# Tuning an antibody against an EfeO-type cupredoxin-like domain

A surface that mixes opposite charges with prolines and exposed backbone poses an awkward chemical problem: a side chain that attracts one residue may repel its neighbour, and polar groups buried by binding need partners to replace water. The target here, an EfeO-type cupredoxin-like domain-containing protein from unclassified Elusimicrobiota, presented such a surface to an antibody Fv. All structures and binding effects below were computed, not measured in a laboratory.

Target: MNKLWVFFAVLLTVNLANAADMEFTVVAIESEGAKFWIPGSLIVKKGSKVKINRVNAIKSEPNTHGYAIDEFGIKQVIARGEPKAVTFTADKTGLFAIYCHQHPKHIGGQLLVIDK

Starting antibody: VH: QVQLTESGPGLVAPSQSLSITCTVSGFSLTFMDLHWVRQPPGKGLEWLVVIRFDGDTRYNSALKSRLSISKDNSKSQVFLKMNSLQTDDTAMYYCARMGTEFYWGQGTTLTVSS VL: DIELTQSPATLSVTPGDSVSLSCRASQSVSSLLHWYQQKSHESPRLLIKYASMLQSGIPSRFSGSGSGTDFTLSINSVETEDFGMYFCQQANDNPYTFGGGTKLEIK

Folding the sequences together gives this model.
């Protein structure tokens, strides 16, 4: 009996590992009365699959901090102690605001997508 | 899996004290605030108290003199106590976690009656 | 404490009507305003969180809008299962107060 067929079945499973091309962790902190994400600005290549892990470490009220990048449909509320990831494809070049959509006074940042 | 479960005495006589326990699973009370809310029959929702991740507490001002809250982080339990019960303290009592995601217990009924 | 005033107290409608429920805060709550539905003999059900975010599993006929002090819950084409109580709640600061509720009932 031929055992060679098991070998070909194993080869067909190799293409499963498409992880994020770029992964970041950003932390919401409070310092001297200001609340912001750090790092506040990110740089990626066009076409990258990007993962951003958000961790809220702010102790004061309210217990949430917003993370929004409008051009990529990102708008999430991140509560203290509830880390959340988002994954998106950076499919357009430019400089895009990263901001807290809950509080207009918070320090914002930027996502830069470069074409290379 | 996040779960919150209230347990309490069910029926209590007037002037006595209430003690209700919220047992949580799937998260740590060292990171999360926990809220208590009640609802009298046929009436609206009334926020009672929060115990915060760091142990700080905030009370409904109208009930502050009769309420206390504490927790045991290692047992994943939050304890609500209310003194000097009256018949209008009859309600469904809920514990809840309110943040990015929202989780409510199923509630426990307290009836204050002679 | 931040007071939330819901209006109207009762809203009588026919299935298929579109309706709007109001919640007004005594001071700004930014976007930290939540909407719950409660049917007879049931626990409250979160519909909308943070003014406009539809909760997972809630039908798209529900939507929320507003910021600061004035908030609206909208229901496009009311269905028979939508009748019941609706409460708003603010989460800008403790106490996380509730509104008095709006009853949505069949006409």

Numbering is sequential along each chain. Antibody residues are marked heavy or light, and unmarked residues belong to the target. Each variant was built from, and compared with, the best design so far, called the reference.

## Heavy M32->Y and D33->N

In CDR-H1, heavy M32 rested on G81 and E82, while heavy D33 formed a salt bridge with R80 but lay near the like-charged E61. With both replaced, the variant was predicted to bind more tightly and became the reference.

Heavy Y32 packed on E82 and P83 and hydrogen-bonded to the P83 backbone. Heavy N33 bonded to the backbone of R80 and G81, and heavy D54 and D56 took over pairing with R80. Better backbone recognition and less repulsion plausibly outweighed lost contacts with K59 and V77, though neither replacement can be credited alone.

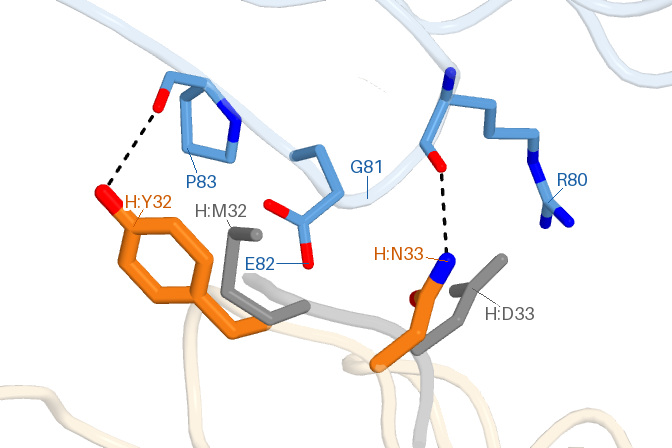
Heavy M32->Y and D33->N beside R80 to P83, with old side chains gray, new ones orange and target residues blue. These views use one predicted model apiece and draw its polar contacts as dashes; the discussion ignores those that don't recur across predictions.

## Heavy F53->W and D54->N, light Y96->D

In CDR-H2, heavy F53 lay against R80 and G81, and heavy D54 paired with R80. Light Y96 in CDR-L3 hydrogen-bonded to E61. Predicted binding became far weaker.

No reliable pose emerged. Removing a partner of R80 and putting an acid near E61 were both possible causes.

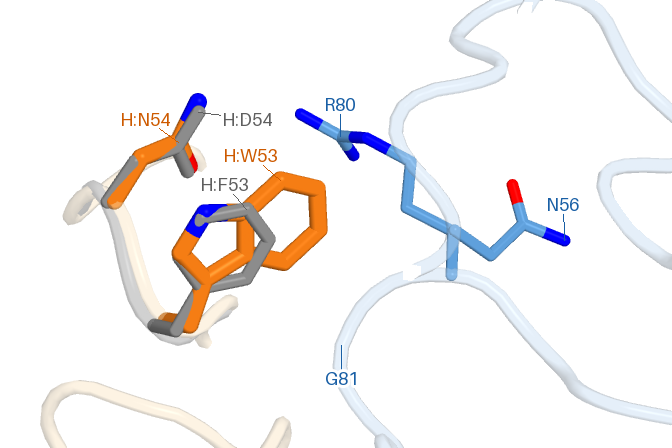
Heavy F53->W and D54->N laid onto the reference pose near N56, R80 and G81.

## Heavy N33->F

Heavy N33 held the backbone of R80 and G81. Phenylalanine there was expected to hurt badly.

The model could not place the antibody with confidence. A bulky ring without side-chain hydrogen bonds probably suited this close, polar approach poorly.

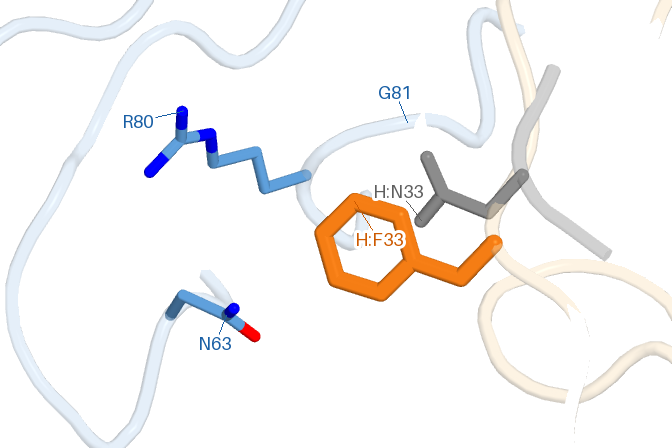
Heavy N33->F near N63, R80 and G81.

## Heavy Y32->K

Heavy Y32 covered E82 and P83 and bonded to the P83 backbone. With lysine, the modelled interface deteriorated sharply.

Lysine made the same contacts, so they did not explain the result. A flexible, charged chain may cover proline less well than a flat ring.

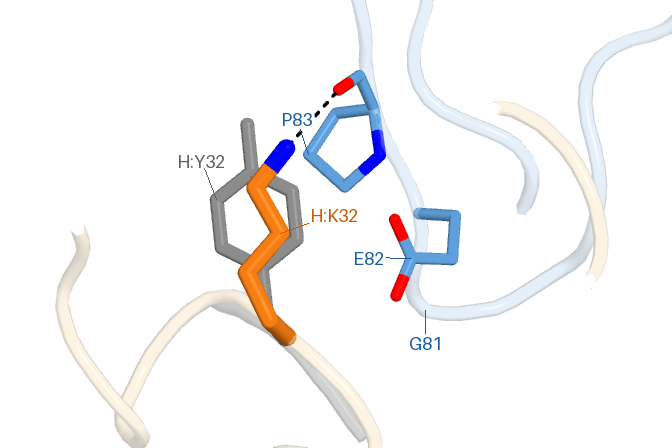
Heavy Y32->K beside G81, E82 and P83.

## Heavy R97->H and T100->I

In CDR-H3, heavy R97 formed a salt bridge with E82. Heavy T100 nestled among I78, E82 and K84, bonding to the backbone of A79 and E82. This variant was predicted to bind much more weakly.

The antibody adopted a different pose, with heavy I100 against I43, Q110 and L112 and heavy H97 lacking a steady partner. Losing both a charge and a hydroxyl may have unmoored the loop.

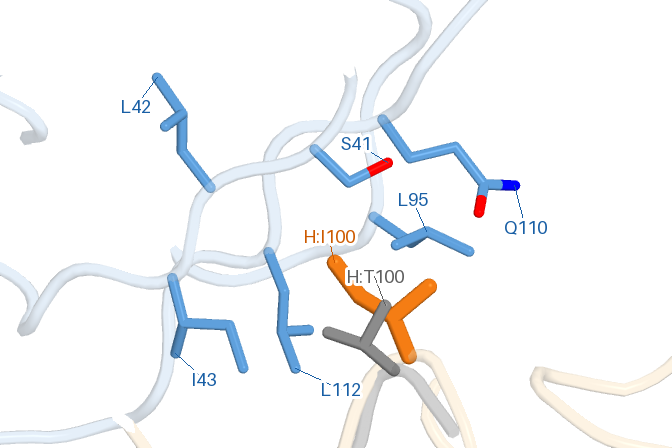
Heavy T100->I near I43, Q110 and L112, with the old antibody laid onto the new pose.

## Heavy N33->S and T100->K

Heavy N33 and T100 both gripped the backbone between A79 and E82. Replacing them was expected to do substantial harm.

The pose became uncertain. Serine may have been too short, or lysine too long and too near the positive K84.

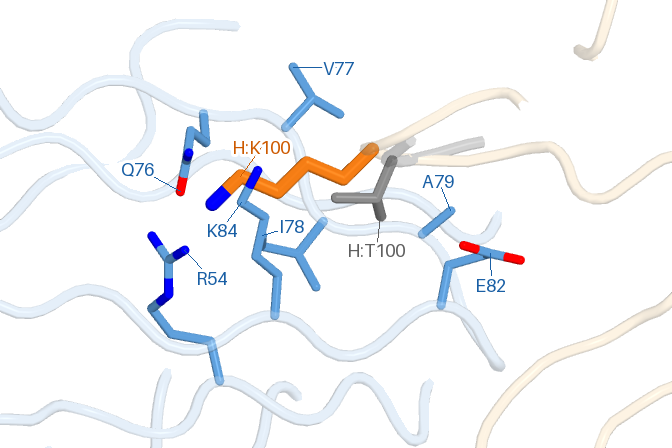
Heavy T100->K laid onto the reference pose near I78, A79, E82 and K84.

## Heavy R97->P and light N94->F

Heavy R97 paired with E82, and light N94 hydrogen-bonded to E61. Modelled binding fell steeply.

No dependable complex was found. Both glutamates presumably lost a polar partner, and proline may also have distorted CDR-H3.

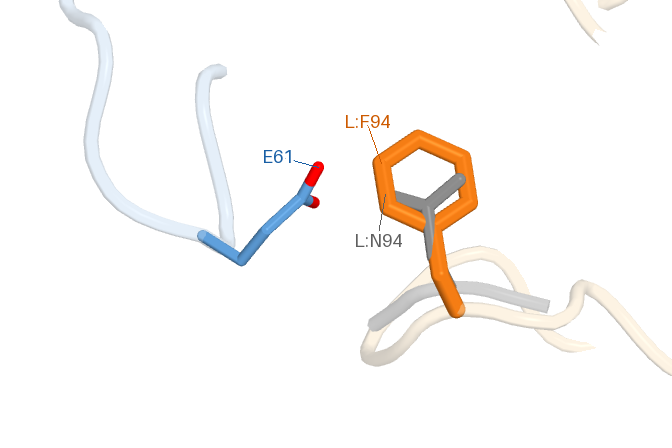
Light N94->F laid onto the reference pose near E61.

## Light S30->E

Light S30 in CDR-L1 had no consistent target contact. Glutamate was expected to help, and this variant became the reference.

Light E30 grazed P62 and H103, light L32 gained packing on T64, and heavy F53 lost its packing on R80. The longer side chain may have brought a hydrogen-bond acceptor within reach of the histidine, although so faint a contact was thin evidence.

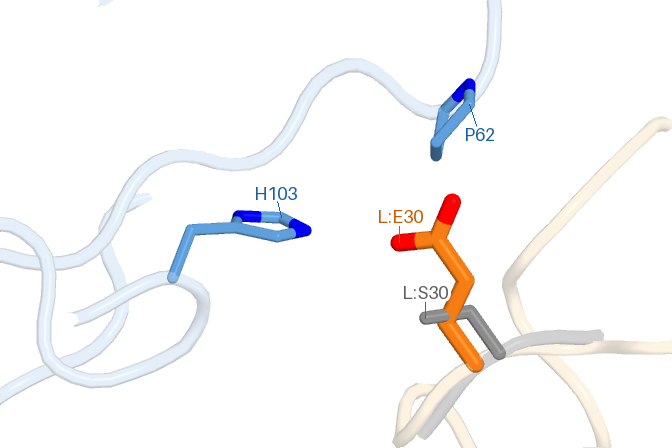
Light S30->E beside P62 and H103.

## Heavy F31->I, R52->Y and E101->T

Heavy F31 skimmed G81 to P83. Heavy R52 paired with E61 but crowded the like-charged R80, and heavy E101 paired with K84. The modelled interface improved, making this the new reference.

Heavy I31 packed on P83, while heavy Y52 hydrogen-bonded to N63 and lay against R80. Heavy T101 made only marginal contact. The combination gave up the E61 and K84 salt bridges, perhaps compensating through closer packing and removal of an arginine beside R80, although heavy R58 now lay near that charge.

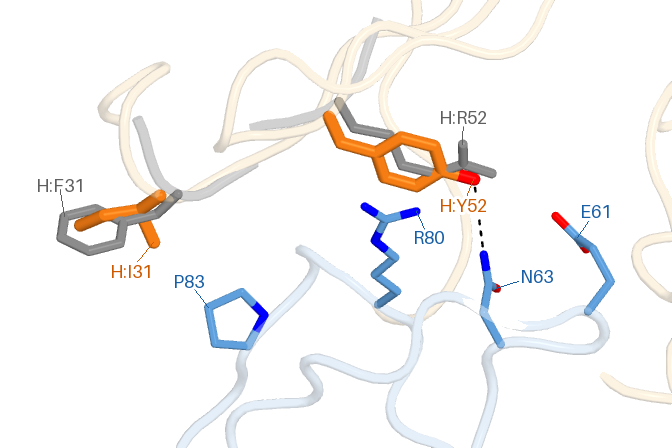
Heavy R52->Y and F31->I near E61, N63, R80 and P83.

## Heavy Y32->W and G99->D, light N94->D

Heavy Y32 covered E82 and P83, heavy G99 brushed V77 and A79, and light N94 just reached E61. Far weaker binding was predicted.

There was no trustworthy pose. A larger ring, a side chain where glycine had none, or an acid facing E61 could each have been responsible.

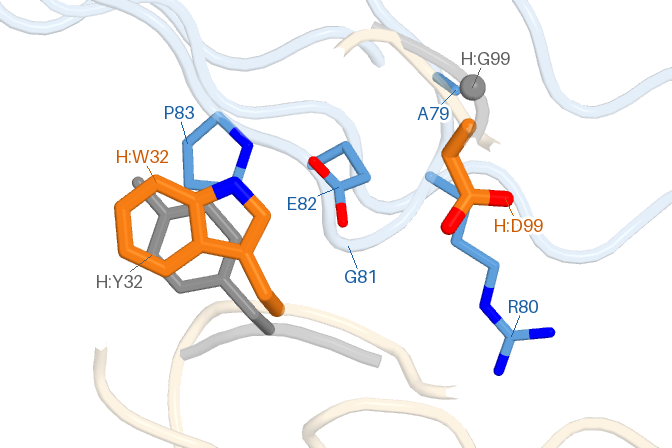
Heavy Y32->W and G99->D laid onto the reference pose near A79 to P83.

## Heavy Y32->G

This replacement removed the ring that lay on E82 and P83. The variant was predicted to bind more weakly, though the drop was smaller than lysine had caused in its own comparison.

Heavy G32 hardly reached the target. Heavy I31 left P83, and heavy N33 lost its packing and backbone pairing with G81 while gaining a bond to E82. The tyrosine therefore seemed to position its neighbours too.

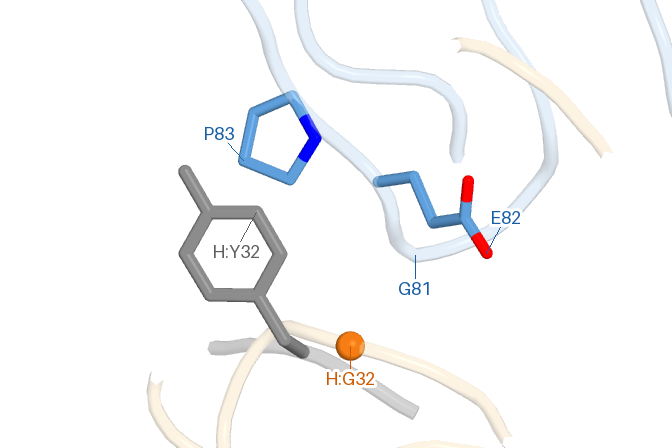
Heavy Y32->G beside G81, E82 and P83.

## Heavy F53->Y, D54->S and T101->I

Heavy F53 rested on G81, heavy D54 paired with R80, and heavy T101 was barely engaged. Together, the replacements were expected to hurt severely.

The model settled on no convincing arrangement. Losing the acid beside R80 was a plausible cause, but it was not isolated.

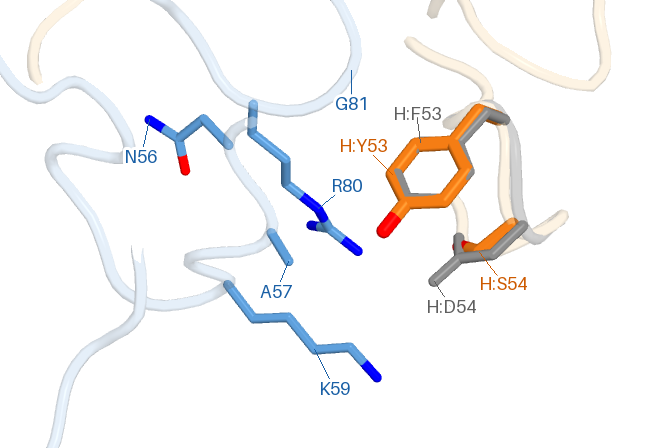
Heavy F53->Y and D54->S laid onto the reference pose near K59, R80 and G81.

## Heavy T100->N, light L32->V and N92->Y

Heavy T100 bonded to the backbone of A79 and E82, light L32 packed on P62, and light N92 grazed E61 and P62. The modelled interface deteriorated greatly.

Heavy N100 bonded to K84 instead of that backbone, and heavy Y32 lost its bond to P83. Light Y92 packed on P62, but the shorter light V32 no longer did. The lost backbone bonds probably mattered.

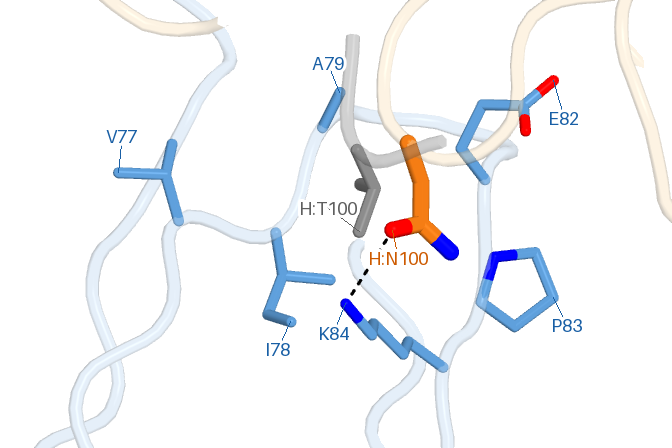
Heavy T100->N near I78, A79, E82 and K84.

## Heavy T101->E, light L32->I and N92->Y

Heavy T101 lay at the fringe of E82 and K84, light L32 sat on P62, and light N92 brushed E61 and P62. Predicted binding was essentially unchanged, so the reference stayed.

Heavy E101 restored the K84 salt bridge, and light I32 and Y92 both packed on P62. The added contacts brought no net gain, perhaps because exposed charges are already well satisfied by water. Since light Y92 was tolerated here, it was an unlikely sole cause of the preceding loss.

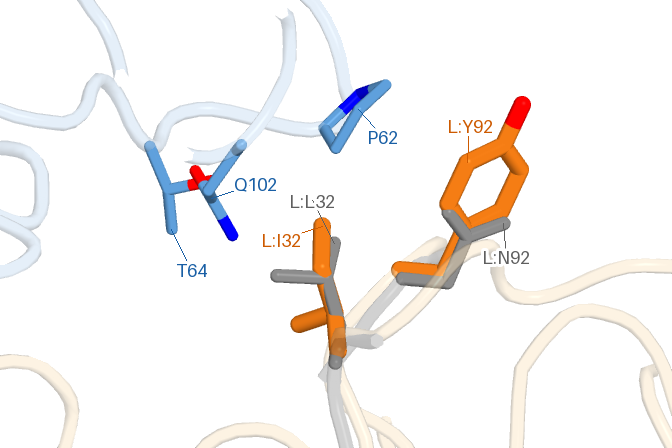
Light L32->I and N92->Y near P62, T64 and Q102.

## Heavy R97->Y

Heavy R97 packed against E82 and balanced its charge. With tyrosine, the antibody was predicted to bind far more weakly.

Heavy Y97 found no lasting partner, and heavy Y32 and N33 lost backbone bonds to P83 and G81. This single replacement suggested that the arginine steadied the surrounding interface, consistent with the histidine and proline variants.

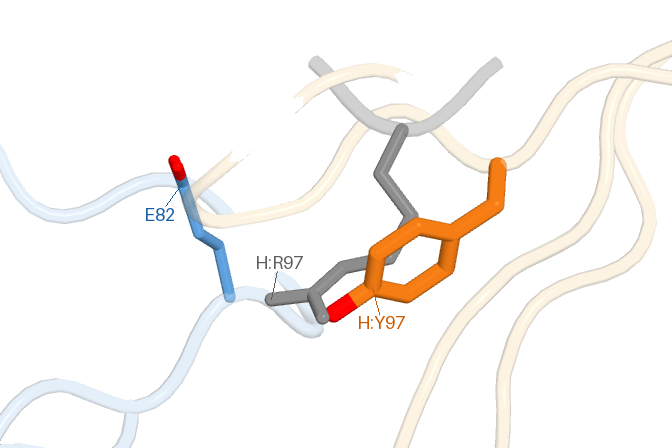
Heavy R97->Y beside E82.

## Heavy Y52->R and D54->N

Heavy Y52 bonded to N63 and lay on R80, which heavy D54 paired with. A large loss of binding was predicted.

Heavy R52 regained its salt bridge with E61 but again approached R80, which heavy N54 scarcely touched. Adding positive charge while removing negative charge probably made CDR-H2 inhospitable to R80.

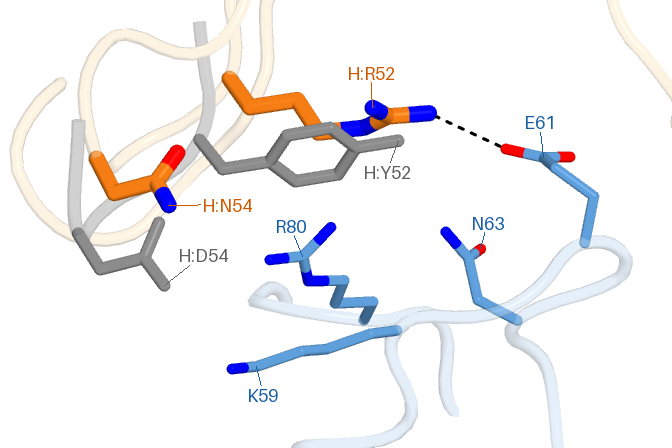
Heavy Y52->R and D54->N near K59, E61, N63 and R80.

## Heavy D56->W and T100->Y, light D93->R

Heavy D56 paired with R80, heavy T100 held the backbone of A79 and E82, and light D93 sat near the like-charged E61. The modelled interface became much worse.

Heavy W56 packed on K59 and R80, heavy Y100 on K84, and light R93 on E61. This packing apparently could not make up for the lost salt bridge and backbone bonds, including that of heavy Y32.

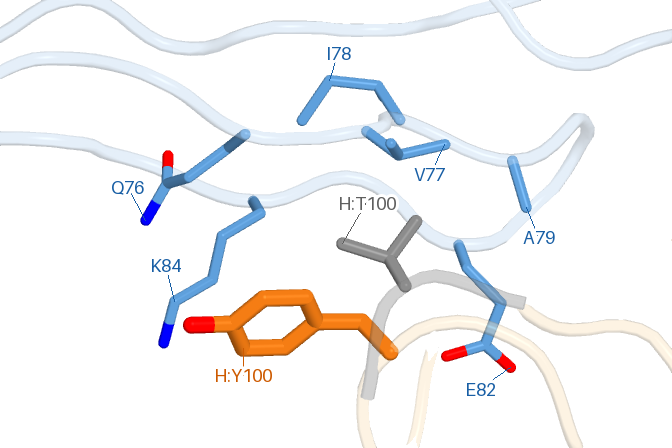
Heavy T100->Y near I78, A79, E82 and K84.

## The resulting antibody

The best design carried heavy F31->I, M32->Y, D33->N, R52->Y and E101->T, plus light S30->E. It was predicted to bind far more tightly than the starting antibody, with a confidently modelled interface in which light E30 hydrogen-bonded to H103.

Final antibody: VH: QVQLTESGPGLVAPSQSLSITCTVSGFSLTIYNLHWVRQPPGKGLEWLVVIYFDGDTRYNSALKSRLSISKDNSKSQVFLKMNSLQTDDTAMYYCARMGTTFYWGQGTTLTVSS VL: DIELTQSPATLSVTPGDSVSLSCRASQSVESLLHWYQQKSHESPRLLIKYASMLQSGIPSRFSGSGSGTDFTLSINSVETEDFGMYFCQQANDNPYTFGGGTKLEIK

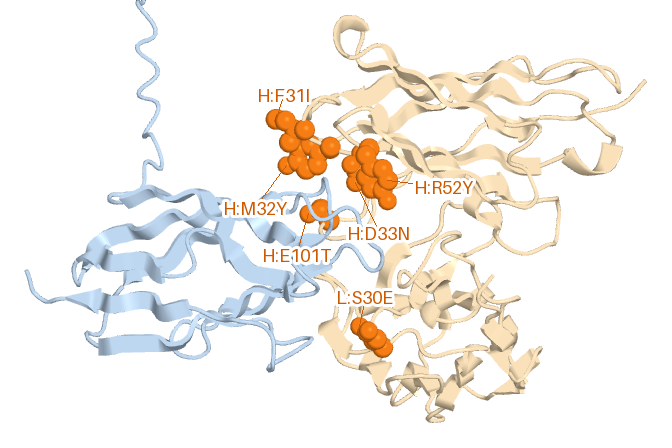
The final complex, with the target pale blue, the antibody pale orange and side chains that differ from the start as orange spheres.

## What this target wants from a binder

The predictions favored a close fit to the stretch from A79 to P83. Single replacements supported tyrosine at heavy 32 over P83, asparagine rather than a bulky ring at heavy 33 beside the R80 and G81 backbone, and arginine at heavy 97 against E82. Evidence from combined replacements also favored a small hydroxyl-bearing threonine at heavy 100, acids at heavy 54 and 56 around R80, and a neutral tyrosine at heavy 52.

At the edges, the preferred model placed aliphatic side chains on prolines, heavy I31 on P83 and light L32 on P62, with light Y96 bonding to E61 and light E30 reaching H103. A salt bridge to K84 appeared dispensable.

The predictions argued against making CDR-H2 more positive near R80, leaving E82 without its arginine, and trading backbone hydrogen bonds for bulk. Variants that added an acid facing E61 also fared poorly, though always alongside other replacements.